# Substitutions in a minibinder against a DUF2815 domain-containing protein

Target, DUF2815 domain-containing protein: MTSNVITPEFRAGFISVFKATSTKNDDGTMSAPKFSVRAAFPPNTDLSALKKEAEAAAQAKWGNNIPKSLRSPFRLNEELDKPVQGIGDDWTIMTFSANEDRRPGIVDATLQDIIDSTQAYSGAWFRCQVRAYAYEAKGNKGVAFGLQNVQKLRDDDPIGGGNMPASKAFEPAGEPSSGKTAGSIFG

Starting minibinder: NNMTKREQLELTDMKLESMLMSIYGMLEDLDEMEEMLAGVSPKAVAQIQKMKARLKAMMTDVEKMLDIVEEALKEVKKEEAEEANQ

A model of the two together, with the target as the first chain:
Amino acid sequence: MTSNVITPEFRAGFISVFKATSTKNDDGTMSAPKFSVRAAFPPNTDLSALKKEAEAAAQAKWGNNIPKSLRSPFRLNEELDKPVQGIGDDWTIMTFSANEDRRPGIVDATLQDIIDSTQAYSGAWFRCQVRAYAYEAKGNKGVAFGLQNVQKLRDDDPIGGGNMPASKAFEPAGEPSSGKTAGSIFG
Amino acid sequence: NNMTKREQLELTDMKLESMLMSIYGMLEDLDEMEEMLAGVSPKAVAQIQKMKARLKAMMTDVEKMLDIVEEALKEVKKEEAEEANQ
């Protein structure tokens, strides 16, 4: 039996949690519409809790007869057919997905709901509540992680041409009490 | 209905993938219910366990359907490639 796990923090290489989208599978077919997050974990991130859950999922499906060749949900960026731009070769890439009928919750660092979809962009930092499951179809046997909830932790430079949210592109206008503490943006 | 064979199979593949993910979500709901009802209703827990077993069997059936559709798609793509070479 697997359980829910909270991931370490990661930088999103792709994130679509307000709109279910279809993407192209390896075999050229289009995926079911889903909410998804492509997580990029820095080198040396402790992934042991996620690995434990992946192993539990494999154990639950195959018992003591786990296949010798198993598609891993843990991939180095350099191993991908299309590496995530702006992410190091030795970062670990994972994908978390939820079916269109199970929209994940998304909150900010203070646990307030995020309503503005532009806040969830590639390059920002998150952690997720996820759950491992094993699959066997189309000649592939492996483990994947279902997405249950998302927490945005902080902003960073956008990746892959994504835009920073409008709220981060500008300083507040006409903010007299806080303006005195900010230096000149031209000096 | 004016879909080609390939389009029919591709749509079926998409629906099967969605079904698989939905079944997994139902299994998660049943796990939560089982935990909540532990020590509350042994009859409910026993029934939940039966429902989980049936859903896992259905997941296997859906996975088999995905294999069948994949094989059918390979045949259709082969036919299309032969027609394109004429």

All structures and binding effects described here were predicted by computation, not measured in experiments.

## 1. E28Q and E32D

The helix 1 substitutions E28Q and E32D were together predicted to be helpful, and the variant became the running best. Binder Q28 still lay against target R131 but lost the glutamate's hydrogen bond to target Q148. Binder E32 had made no steady contact, whereas the shorter D32 formed a salt bridge with R131, replacing the one from binder D31. An acid may have been better placed at 32, though neither substitution was tested alone.

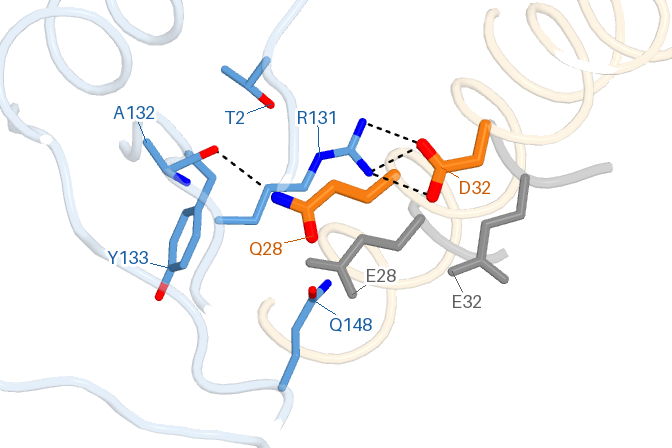
E28Q and E32D near target R131, Y133 and Q148, with old side chains in gray, new ones in orange and target residues in blue. Only one of the repeated predictions is pictured each time, with dashes for its possible hydrogen bonds; the text follows the consensus of the predictions, so the two can differ.

## 2. M26P

With M26P in helix 1, the binder was predicted to bind more weakly than the running best. Both residues only grazed target R102, but binder S22 lost its hydrogen bond to target D101. Proline lacks the amide hydrogen a helix needs, so it probably disturbed the preceding turn, which held S22. M26 stayed.

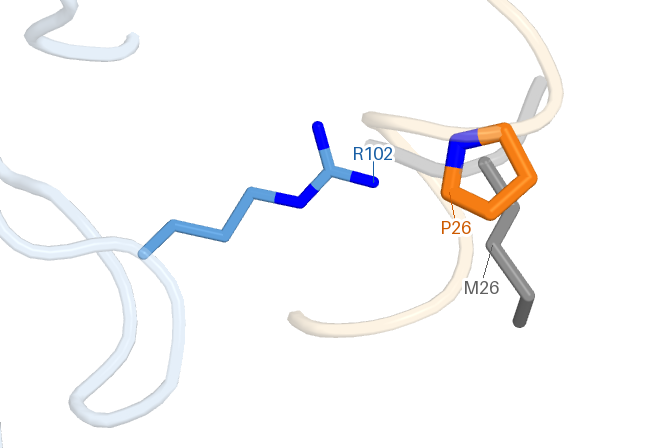
M26P beside target R102.

## 3. M14N and Q28M

The calculation disfavored M14N with Q28M, both in helix 1, and neither was kept. Binder M14 had rested on target P33; asparagine instead lay against target A32 and hydrogen-bonded to its backbone. Binder M28 met target R131 as glutamine had, and binder D31 regained its salt bridge there. Losing the nonpolar contact with P33 was a plausible cost, but the substitutions could not be separated.

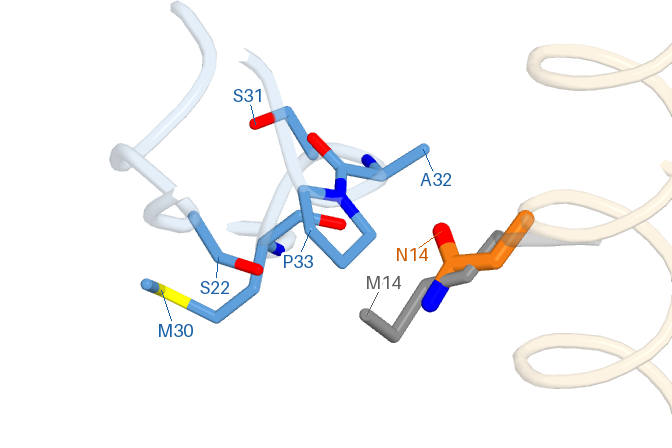
M14N with target M30, S31, A32 and P33.

## 4. M26Y

M26Y was predicted to be harmless, with no advantage over the running best, and was not adopted. Methionine had brushed target R102, and tyrosine only skimmed target D101 and R102. This peripheral position apparently had room for a ring, consistent with proline's penalty arising in the backbone.

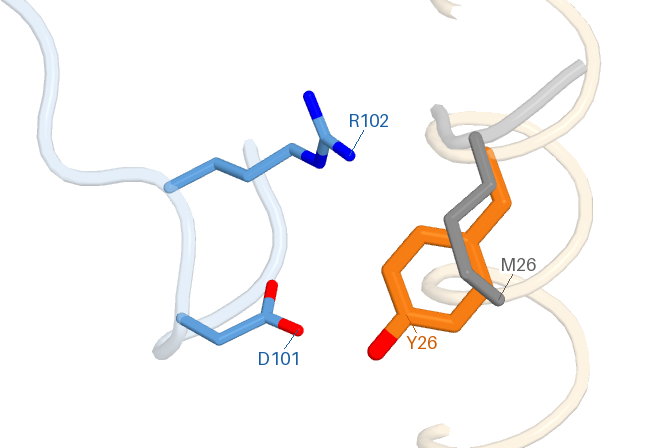
M26Y next to target D101 and R102.

## 5. S18F and Y24R

Combining S18F and Y24R in helix 1 was expected to reduce affinity greatly, and the pair was dropped. In the running best, binder S18 hydrogen-bonded to target N99, and binder Y24 lay against target Y133 and Y135. The variant could not be placed reliably on the target, so its contacts were unknown. Bulk at a small polar site, or charge against an aromatic patch, could have been responsible.

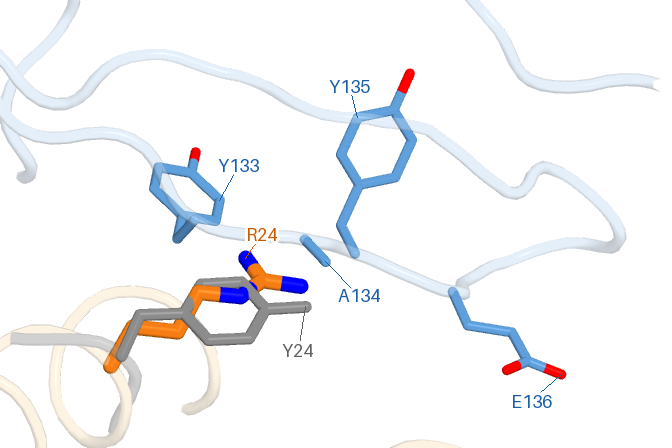
Y24R near target Y133 and Y135, with the variant laid onto the earlier design's pose.

## 6. D31Y

The helix 1 variant D31Y underperformed the running best in silico and was set aside. Aspartate had scarcely reached target M1 and R131, while tyrosine settled against R131. Binder D32 gained a hydrogen bond to target N4, and binder E63 engaged target E136 and A137. However, binder M14 left target P33, and binder S18 lost its hydrogen bonding to target N99. Those losses may have outweighed the gains.

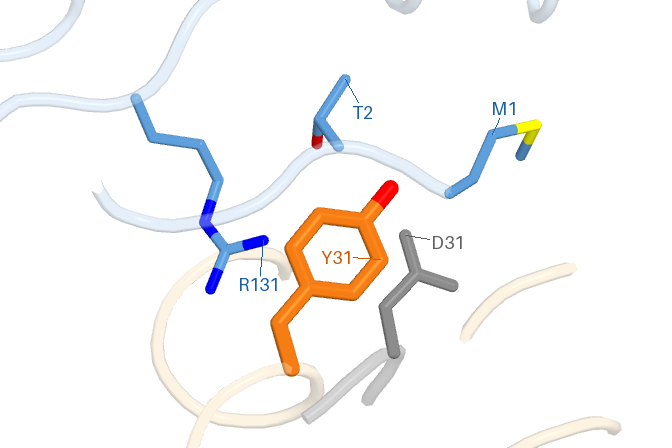
D31Y with target M1, T2 and R131.

## 7. L20F

L20F, in helix 1, was expected to enhance affinity and joined the running best. Leucine had made no lasting target contact, but phenylalanine reached target Y133. Binder M21 also came against Y133, binder M14 met target A32, and binder Y24 hydrogen-bonded to the backbone of target R131. The larger ring probably filled a gap beside the target tyrosine and helped seat the helix.

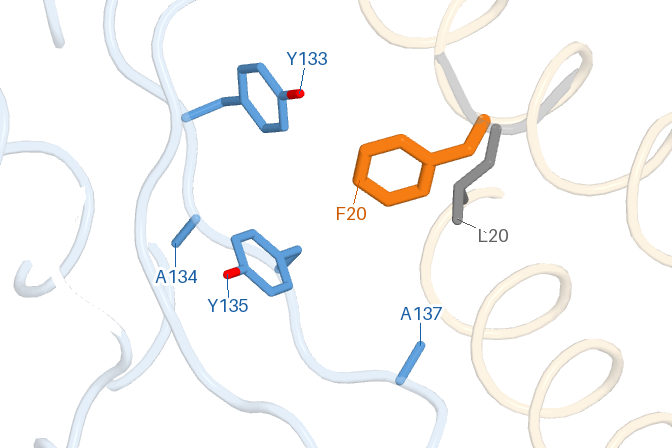
L20F near target Y133, A134, Y135 and A137.

## 8. D29W

D29W, in helix 1, was predicted to be harmful and was not retained. Tryptophan lay against target R102 but could not reproduce the aspartate's salt bridge, and the backbone of binder G25 lost its hydrogen bond to that arginine. Binder E17 gained packing with target A32 while letting go of target N25 and K138. Bulk seemed a poor replacement for charge pairing.

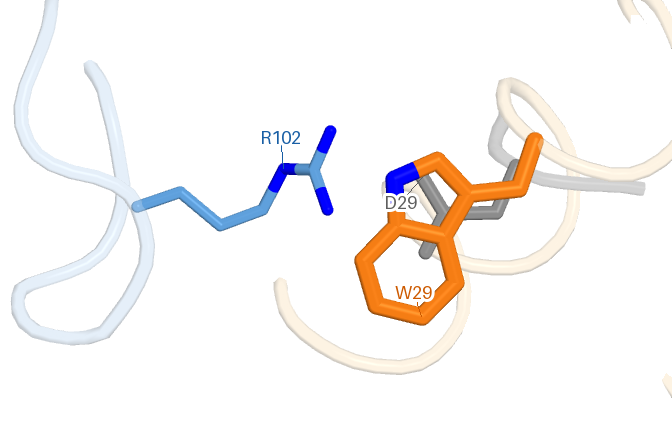
D29W beside target R102.

## 9. D13K and E63P

The calculation strongly disfavored D13K in helix 1 combined with E63P in helix 2, so the running best stood. Binder K13 kept a hydrogen bond to target T29 but swapped a salt bridge with target K138 for one with target D27. Binder P63 touched only target A137, giving up the glutamate's salt bridge to target K61 and its contacts with target E136. Binder E17 also lost target N25 and K138, and binder F20 left target Y133. Charge reversal and a proline-distorted helix could both have contributed.

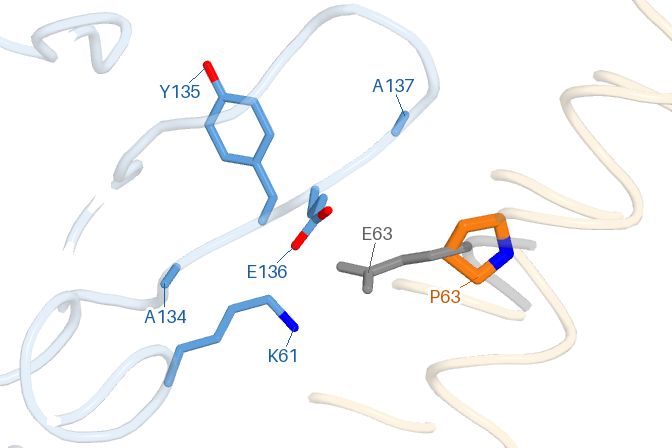
E63P with target K61, E136 and A137.

## 10. D29N

The D29N variant was predicted to bind more weakly, and D29 stayed. Asparagine, similar in size but neutral, lost the salt bridge and only grazed target R102. Together with D29W, this suggested that the negative charge itself mattered here.

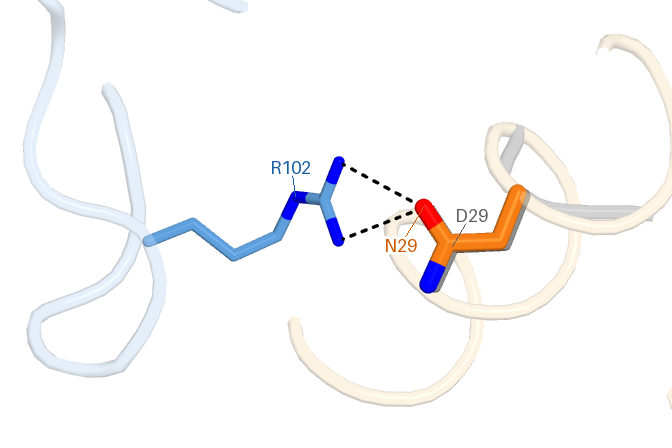
D29N next to target R102.

## 11. G25D and L66M

G25D in helix 1 and L66M in helix 2 together left predicted binding about the same and were not carried forward. Binder D25 replaced glycine's backbone hydrogen bond to target R102 with packing and a salt bridge, but sat near the like-charged target D101. Binder M66 kept target A137 and lost target K138. Elsewhere, binder M14 gained target S31 and binder E17 lost target N25. Gains and losses may have cancelled.

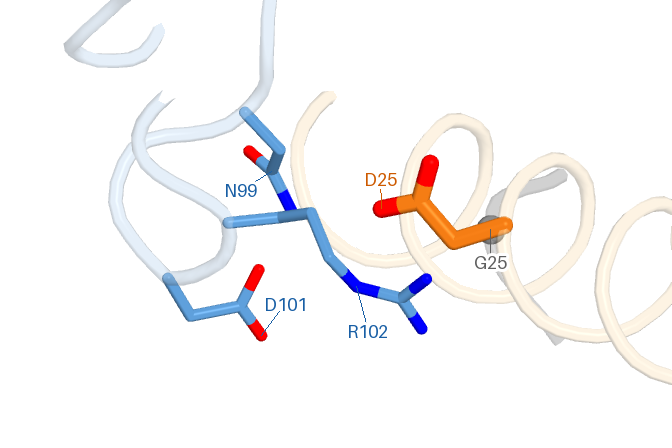
G25D near target N99, D101 and R102.

## 12. E17D

Shortening a helix 1 acid through E17D was predicted to be harmless but no better, so E17 remained. Aspartate kept the hydrogen bond to the backbone of target A32 and added packing there. It lost the glutamate's links to target N25 and K138 but formed a salt bridge with target K34, while binder K77 hydrogen-bonded to the backbone of target D27. The new partners apparently compensated for the old.

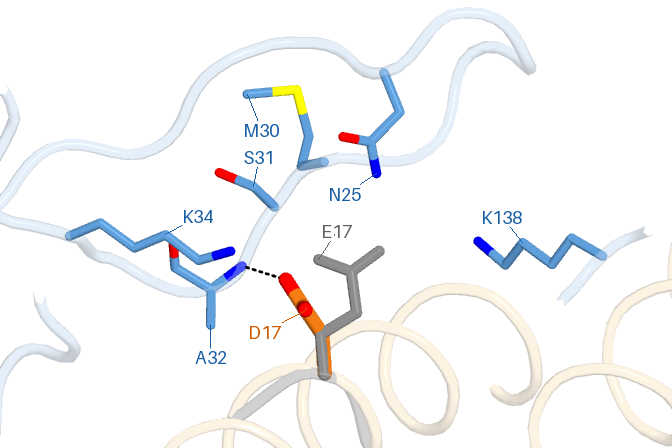
E17D with target N25, A32, K34 and K138.

## 13. E70R

E70R, in helix 2, was expected to reduce affinity and was dropped. Glutamate had lain against target K138, close to the like charge of target D27. Arginine removed that repulsion, stayed against K138 and hydrogen-bonded to its backbone. These seemingly favorable contacts did not explain the result, although a positive charge beside the lysine may have carried a cost.

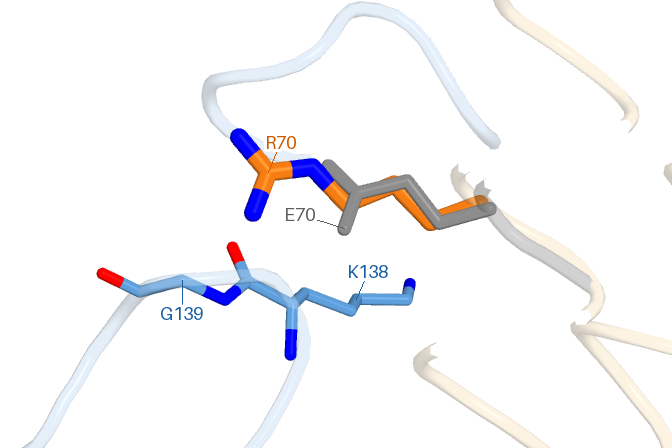
E70R beside target K138 and G139.

## 14. D32E and E70K

A variant with D32E in helix 1 and E70K in helix 2 underperformed by a wide margin in silico and was discarded. Binder D32 had formed a salt bridge with target R131, and binder E70 had rested on target K138. No dependable bound arrangement emerged for comparison. Lengthening the acid at 32 and placing a base at 70 were both suspect from earlier variants, but their shares were unknown.

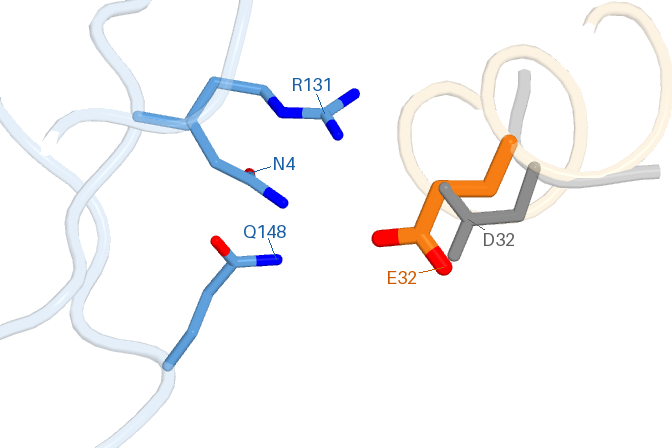
D32E near target N4, R131 and Q148, with the variant superimposed on the earlier design's pose.

## 15. Y24L

With Y24L in helix 1, the binder was predicted to bind more tightly, and this variant became the running best. Leucine stayed against target Y133 but gave up the tyrosine's hydrogen bond to the backbone of target R131. The contacts alone did not account for the gain; a compact nonpolar side chain may have fitted better with binder F20 one turn away.

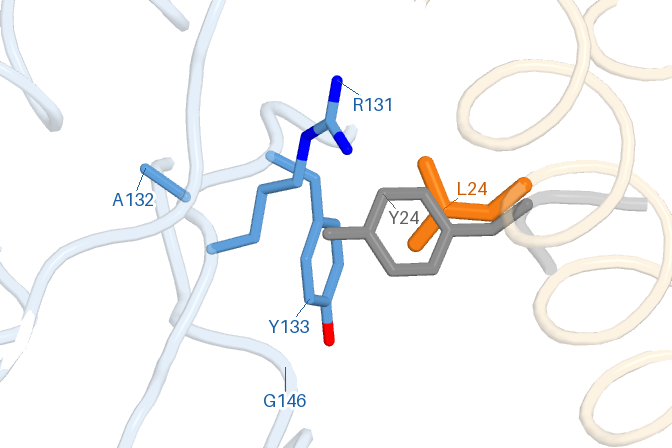
Y24L with target R131, A132, Y133 and G146.

## 16. F20Y and D32L

The helix 1 pair F20Y and D32L was predicted to be very harmful, and neither was kept. Binder Y20 remained on target Y133 and hydrogen-bonded to the backbone of target A134, but lost target Y135. Binder L32 forfeited the salt bridge to target R131 and found no steady partner, while binder S18 lost a hydrogen bond to target N99. Removing the acid was a likely cost, though the added hydroxyl could also have been one.

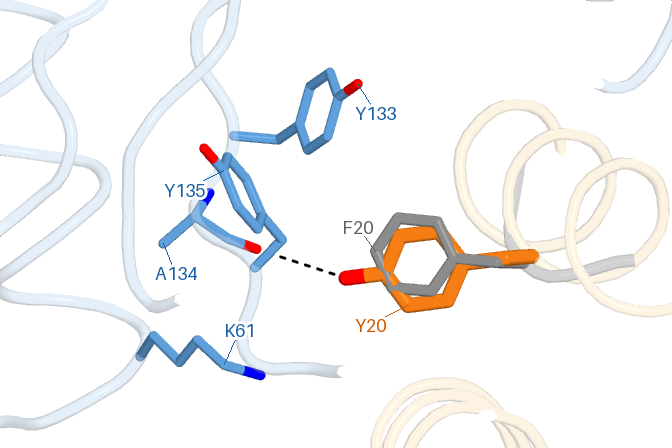
F20Y near target K61, Y133, A134 and Y135.

## 17. E35K

The calculation neither favored nor disfavored E35K, late in helix 1, and the running best was unchanged. Glutamate had no persistent target contact, and lysine came near the like-charged target R131. A flexible side chain at the interface's edge could presumably tolerate that proximity.

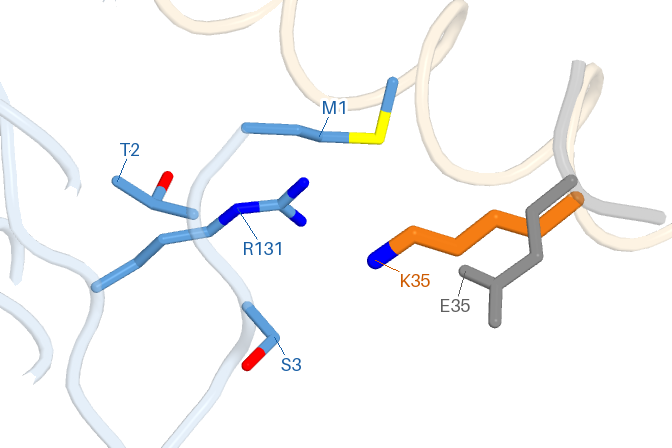
E35K with target M1, T2, S3 and R131.

## 18. L66W

L66W, in helix 2, was expected to reduce affinity, so L66 stayed. Tryptophan met target A137 and K138 just as leucine had. However, binder E63 left A137, binder E17 shifted its salt bridge from K138 to target K34, and binder S18 lost a hydrogen bond to target N99. The large ring may have crowded the target loop and shifted neighboring contacts.

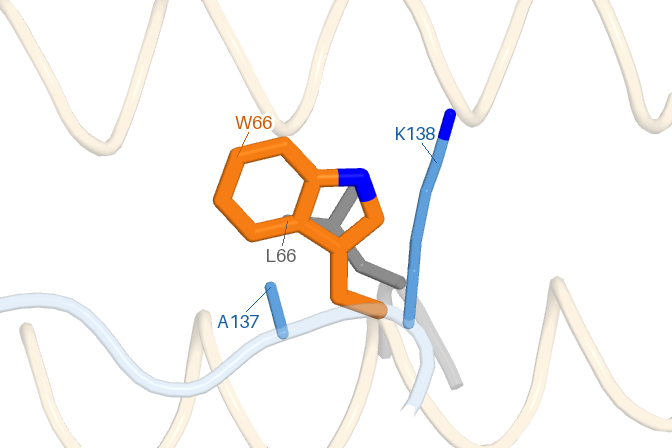
L66W beside target A137 and K138.

## The final design

The best design overall was variant 15, carrying L20F, Y24L, E28Q and E32D. It far outperformed the starting design in silico, and its interface was predicted with confidence.

Final sequence: NNMTKREQLELTDMKLESMFMSILGMLQDLDDMEEMLAGVSPKAVAQIQKMKARLKAMMTDVEKMLDIVEEALKEVKKEEAEEANQ

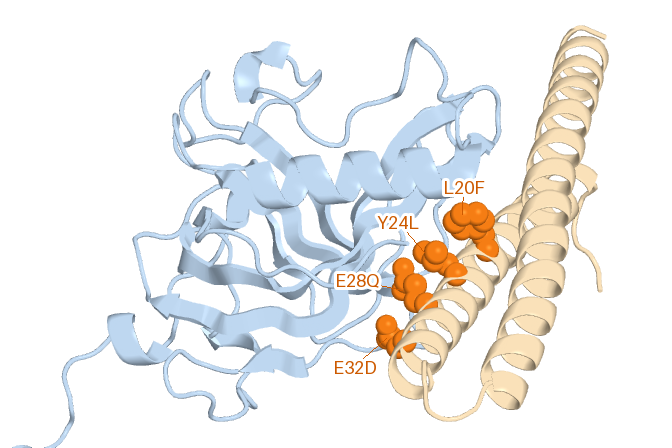
The whole final complex, with the target in pale blue, the binder in pale orange and side chains that differ from the start as orange spheres.

## What this target wants from a binder

The predictions favored a nonpolar center on target Y133, made of binder F20, M21 and L24, with F20 also reaching target Y135. Phenylalanine was preferred to leucine at 20, and leucine to tyrosine at 24. Binder M14 added packing against target M30, A32 and P33.

Around that center, they favored acids facing the target's basic residues: binder D29 with target R102, binder D32 (introduced alongside neutral Q28) with target R131, binder E63 with target K61, and binder D13 and E17 with target K138. The evidence for charge was clearest at 29, and either acid served at 17. The small polar binder residues S18 and S22 hydrogen-bonded to target N99, and loss of S18's hydrogen bond recurred among disfavored variants. On helix 2, binder L66, D67 and E70 held the target loop around K138.

The calculations argued against proline within the helices, large aromatics at binder positions 29, 31 and 66, and a positive charge at 70. Substitutions at 13, 14, 18 and 63 were disfavored only in pairs, as were Y24R, Q28M, F20Y and replacements of D32, so those warnings were less certain. Peripheral positions 26 and 35 accepted tyrosine and lysine, respectively, without predicted benefit.